Interviewer: How does a binder grip a surface where acidic and polar side chains sit beside small hydrophobic patches? That is the problem posed by this CdiI immunity protein domain-containing protein from Pseudomonas.

The target sequence: MNKPLTELQQFFGAYFNQDWTEEYSSADEVIDSFLQDSSKDVIISVKKEILELINSYTNESDLQENLLYEQYCYYYYSHQWPSGLLWLSHIMKKFDKYLNTMKF

The starting minibinder, 67 residues long: RLERLQARLAKLIARREALIRKRTELYMEKGLSDDEDAAFDEAEDLYDALIEAQKRRIAAEKEKLAQ

Predicted complex (target, then binder):
Amino acid sequence: MNKPLTELQQFFGAYFNQDWTEEYSSADEVIDSFLQDSSKDVIISVKKEILELINSYTNESDLQENLLYEQYCYYYYSHQWPSGLLWLSHIMKKFDKYLNTMKF
Amino acid sequence: RLERLQARLAKLIARREALIRKRTELYMEKGLSDDEDAAFDEAEDLYDALIEAQKRRIAAEKEKLAQ
């Protein structure tokens, strides 16, 4: 690991780590925990990186490999979601809802 | 928020320690192939990076609270 972790890598690697199911009952619970831990700036940065990821990969297989091997996400989303695009879109929607409740 | 970040740090450290124990147990049982060694090296490096990043987040939060 030669580079500093991106905010996205920190989100996925720390919260969706290899053993995440020992701490959380669902992926939505994991996302909610990250939101509660995070400042507005961190949430915005991760959302931006998710959007960049979606725009970079149009092939589901490539996106799936990127999420696991480059972003360190150990959640098997295809069990509950038809695609990574739909799951990532869900994450961004939850982020937006949470950000809308925050006051400046 | 600080308490939650500190709890996360402790969990990351504990998971890194568990990974090392798993590596050691596997090595003692059957040894490790080159591919297995590399995979463990990568996983340990990831946890190290996550732990250092979490420490920086905690330090930043403490600084904000001191303002």

Designer: The binder begins with a largely basic first helix facing the target's E23 and D37, while its second helix lays leucines and alanines against the target. All structures and binding outcomes here are predictions, with no measured affinities behind them. Each step changes the incumbent, the best design so far.

Interviewer: After the binder change R57→H, does predicted binding go down?

Designer: No, it stays about level. In the second helix, arginine's hydrogen bond to target S38 gives way to one from histidine to target Q10, apparently an even trade. The incumbent stays.

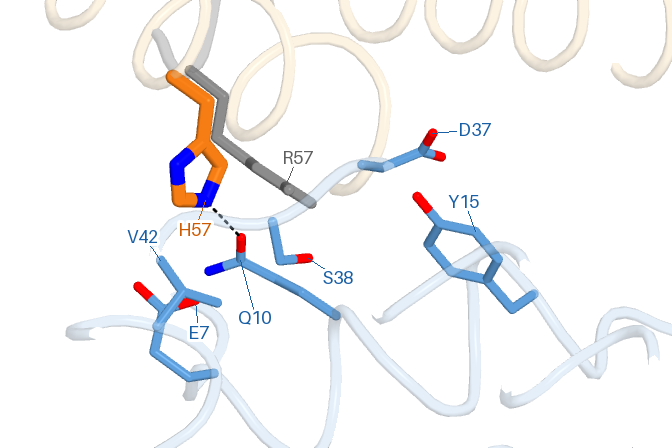
R57→H near target E7, Q10, S38 and V42, with the old side chain gray, the new one orange and target residues blue. Each close-up shows one of several predicted models, with close polar atoms joined by dashes; a bond that most other predictions lack is treated as absent in the text.

Interviewer: True or false: L5→K strengthens predicted binding.

Designer: False; it gets weaker, and the change is dropped. This first-helix leucine only grazes target D37. Lysine might seem a natural partner for that acid, but the variant has no reliable pose, so contacts cannot explain the loss.

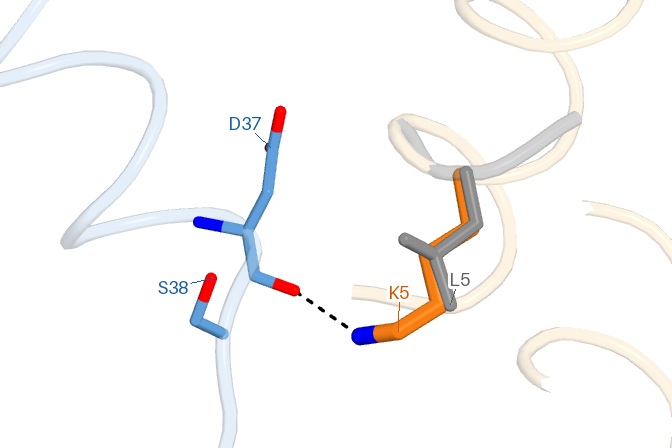
L5→K beside target D37 and S38.

Interviewer: Do R4→Y and A43→N together weaken the modelled interaction?

Designer: Yes, and neither is kept. Binder R4 forms a salt bridge with target D37 and hydrogen-bonds to Q36 and the S33 backbone, whereas binder A43 hardly reaches target Q18. Losing arginine's charge is a plausible cause, but the changes come together and the new pose is uncertain.

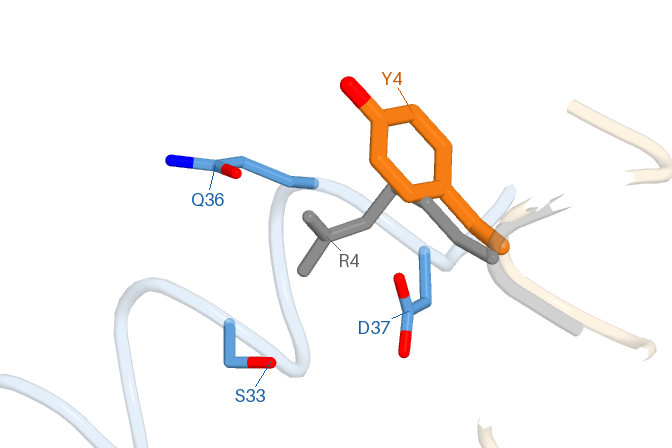
R4→Y, overlaid on the earlier design's pose, with target S33, Q36 and D37.

Interviewer: With L46→I, does expected binding fall?

Designer: Yes, it falls, so leucine stays. It rests against target Y72 from the second helix. Isoleucine branches closer to the backbone and may fit less well, though there is no dependable pose to confirm that.

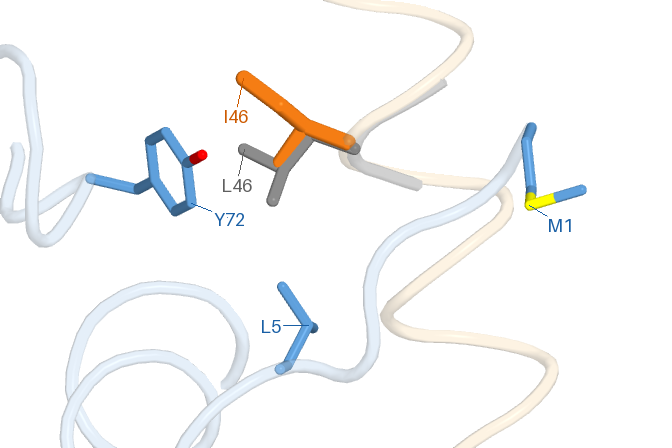
L46→I near target M1, L5 and Y72.

Interviewer: True or false: R1→T improves predicted binding.

Designer: False; it is essentially unchanged. At the binder's tip, arginine lies against target D37 and S39, while threonine merely brushes Q36 and D37. The arginine seems to contribute little, but the incumbent stands.

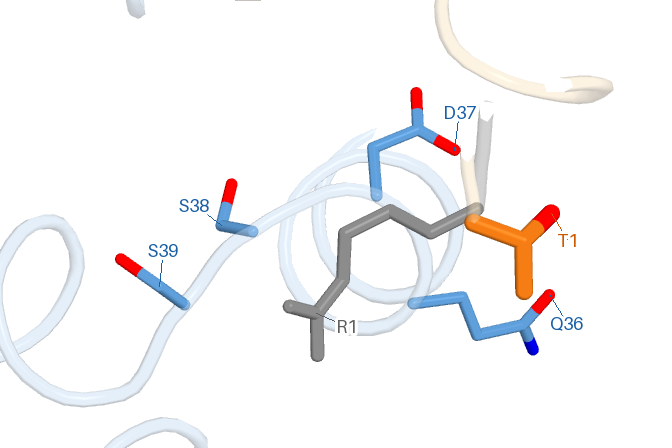
R1→T beside target Q36, D37, S38 and S39.

Interviewer: Do L12→V and R57→E weaken the computed interaction?

Designer: Yes, severely, and both are discarded. Binder L12 covers target A14, and binder R57 bonds to target S38. Valine may fall short, and glutamate may be repelled by nearby acids, but with paired changes and no trustworthy pose, neither can be singled out.

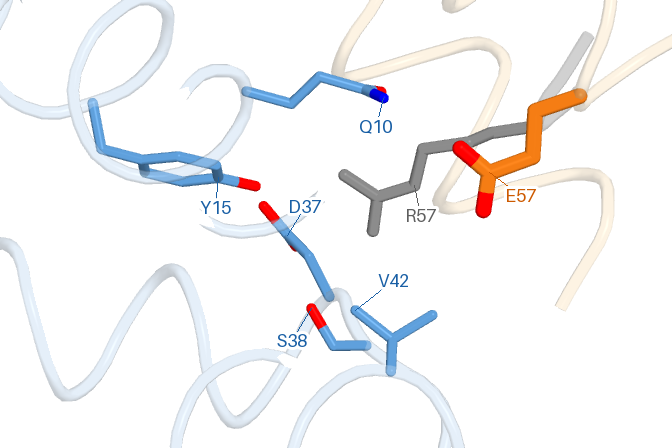
R57→E near target Q10, D37, S38 and V42.

Interviewer: After A53→G, does predicted binding drop?

Designer: No, it rises, giving a new incumbent. Alanine presses on target Q10, which glycine scarcely meets. Meanwhile the backbone of binder L50 gains a hydrogen bond to Q10, and binder R57 gains a salt bridge with target E7. Glycine usually costs helix stability, but removing the methyl may let the second helix settle better.

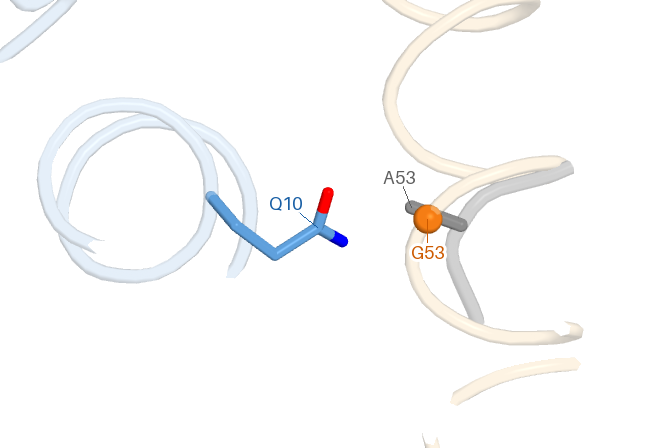
A53→G facing target Q10.

Interviewer: True or false: A49→R strengthens modelled binding.

Designer: False; it is about the same, so alanine remains. Arginine keeps the contact with target L5, reaches N2, and hydrogen-bonds to Y72 and the K3 backbone. The cost of immobilizing a long side chain may cancel those additions.

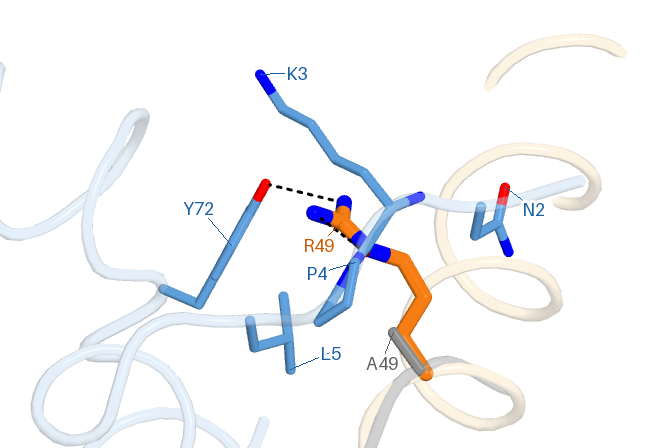
A49→R among target N2, K3, L5 and Y72.

Interviewer: Does K11→R weaken the predicted interaction?

Designer: No, it is essentially unaffected, and lysine stays. Both residues pair with target E23 from the first helix, suggesting that either positive group serves. Binder R8 also gains bonds to target A14, Y15 and D37, without evident benefit.

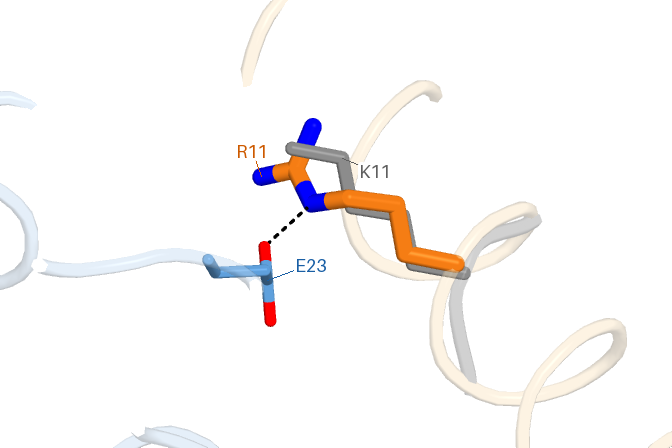
K11→R beside target E23.

Interviewer: With R8→Y, does computed binding go down?

Designer: Yes, it does, and the change is dropped. Arginine lies against target Y15, pairs with E23 and hydrogen-bonds to Y24. Tyrosine gives up those polar links, contacting Y15 and A14 and bonding to the A14 backbone, while binder L46 picks up target M1. A rigid ring may suit this spot poorly.

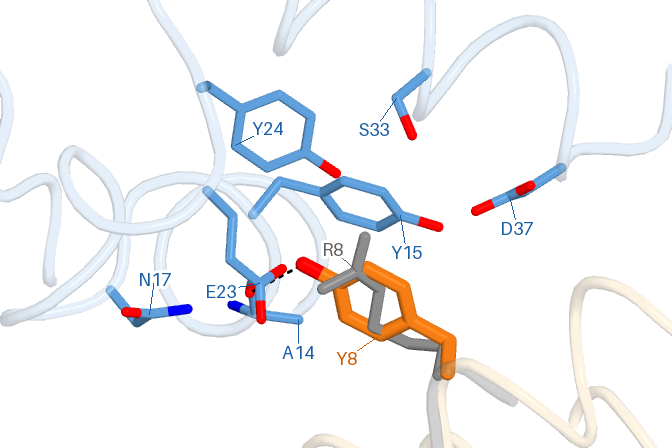
R8→Y near target A14, Y15, E23 and Y24.

Interviewer: True or false: R57→H, now alongside binder G53, strengthens predicted binding.

Designer: True, binding improves, and this becomes the incumbent. Arginine's salt bridge with target E7 becomes a hydrogen bond, and histidine also rests on target V42. Binder R4 gains a hydrogen bond to target S33. The same change was neutral earlier, so glycine probably allows a placement that suits the compact ring.

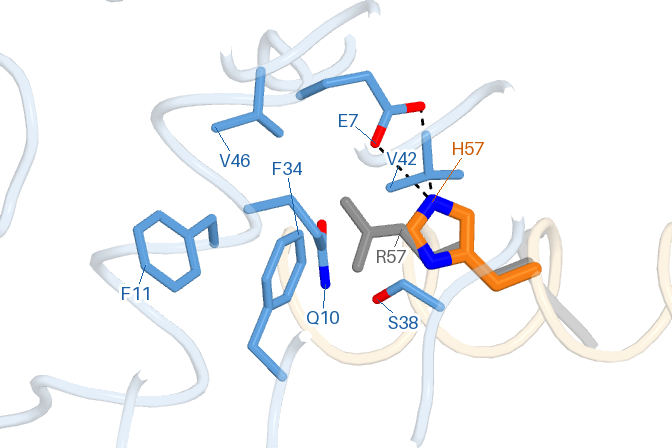
R57→H near target E7, Q10 and V42.

Interviewer: Do R8→M and Y27→G weaken the modelled interaction?

Designer: No, it tightens, and both are carried forward. Methionine keeps the contact with target Y15 but gives up the bonds to E23 and Y24. Binder position 27 has no consistent target contact with either residue. Binder R1 and R15 gain hydrogen bonds to the backbones of target S38 and A14, respectively. This step alone cannot assign the credit.

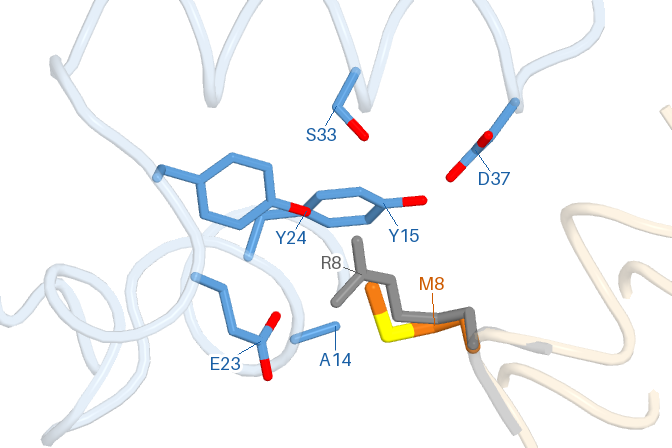
R8→M near target A14, Y15, E23 and Y24.

Interviewer: After R1→M, does expected binding decline?

Designer: No, it goes up, making a new incumbent. Methionine lies against target S38 and S39, giving up arginine's D37 contact and S38 backbone bond. Binder R4 also loses its bond to target S33, and binder L5 its contact with target D37. These losses do not explain the gain; perhaps a long neutral chain is easier to seat here.

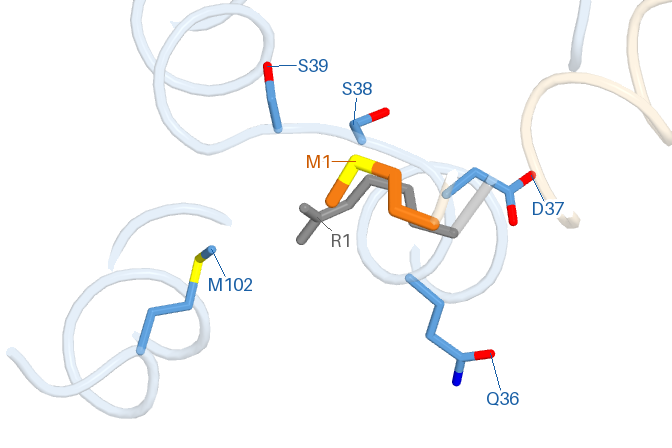
R1→M beside target D37, S38 and S39.

Interviewer: True or false: M8→R strengthens predicted binding.

Designer: False; it gets weaker, so methionine stays. Arginine retains target Y15 and adds salt bridges to E23 and D37 and a hydrogen bond to Y24. But binder R15 loses its bonds to target E23 and the A14 backbone, pairing with E22 instead. The two arginines may compete. This isolates position 8 and supports a benefit from methionine itself.

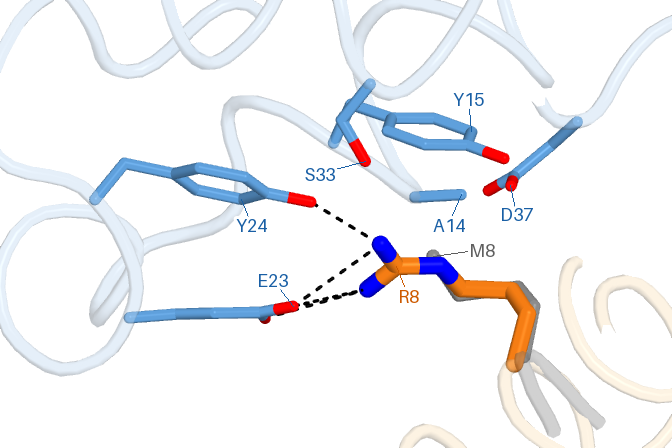
M8→R near target Y15, E23, Y24 and D37.

Interviewer: Does K64→R weaken the computed interaction?

Designer: No, it is much the same, and the incumbent holds. Near the second helix's end, lysine forms a salt bridge with target D41, while arginine finds no lasting partner. Binder R4 gains a bond to the target Q36 backbone. The peripheral bridge appears dispensable.

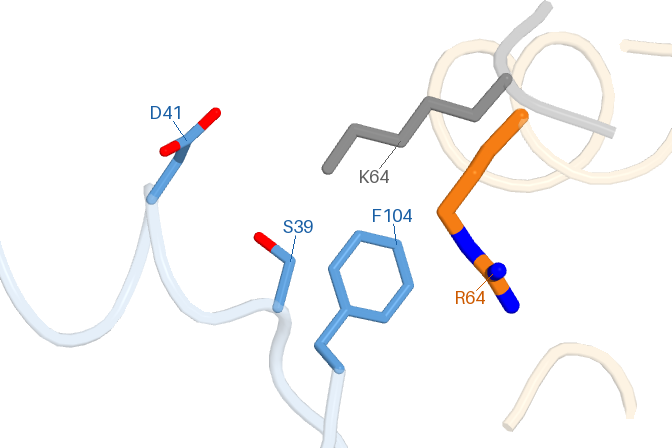
K64→R near target S39 and D41.

Interviewer: With H57→I, does predicted binding go down?

Designer: Yes, it goes down, so histidine remains. Isoleucine contacts target Q10 but loses the E7 hydrogen bond and the V42 contact. Binder L5 and M8 gain contacts with target D37 and A14, respectively, which apparently cannot compensate.

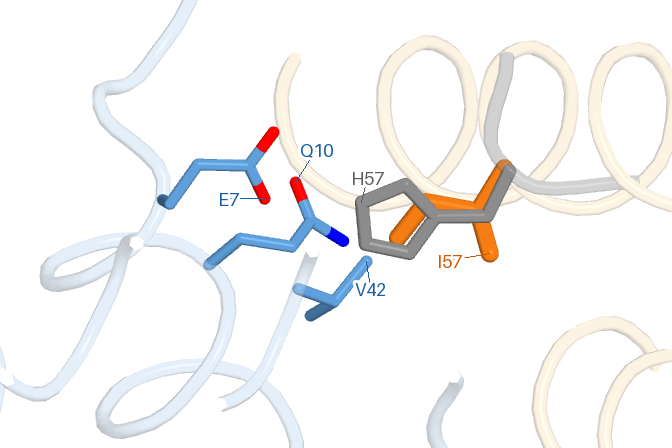
H57→I near target E7, Q10 and V42.

Interviewer: Which design comes out best overall?

Designer: The one carrying R1→M, R8→M, Y27→G, A53→G and R57→H. It is predicted to bind far better than the start, with a confidently modelled interface.

Its sequence: MLERLQAMLAKLIARREALIRKRTELGMEKGLSDDEDAAFDEAEDLYDALIEGQKRHIAAEKEKLAQ

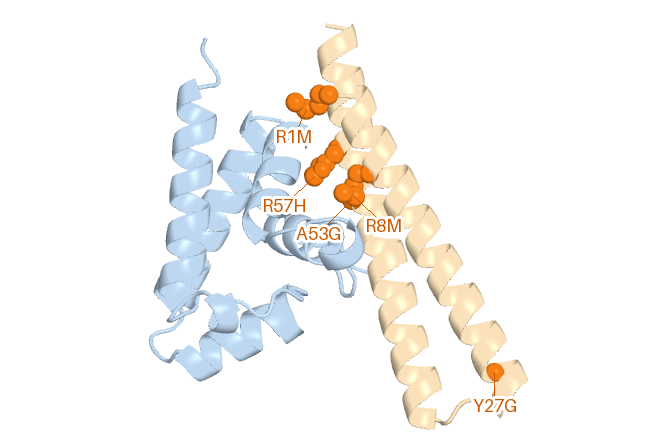
The final complex, with the target pale blue, the binder pale orange and side chains that differ from the start as orange spheres.

Interviewer: So what does this target want from a binder?

Designer: The predictions favor selectively placed positive charge on the first helix: R4 against target Q36 and D37, and R15 with either lysine or arginine at 11 against target E23. They favor flexible, neutral methionines at binder position 8, on target Y15, and position 1, on target S38 and S39. Binder L12 covers target A14, though it is never changed alone.

On the second helix, they favor L46 against target Y72, with L50 spanning target L5, Q10, G13 and A14. Glycine at 53 leaves room by target Q10, and alongside it histidine at 57 both bonds to target E7 and rests on V42.

They disfavor lysine at binder position 5, arginine or tyrosine at 8, and isoleucine at 46 or 57, as well as the pairs Y4 with N43 and V12 with E57. Arginine at 49 or 64 brings no clear gain, and extra salt bridges are no sure improvement when they displace a neighbor's bonds.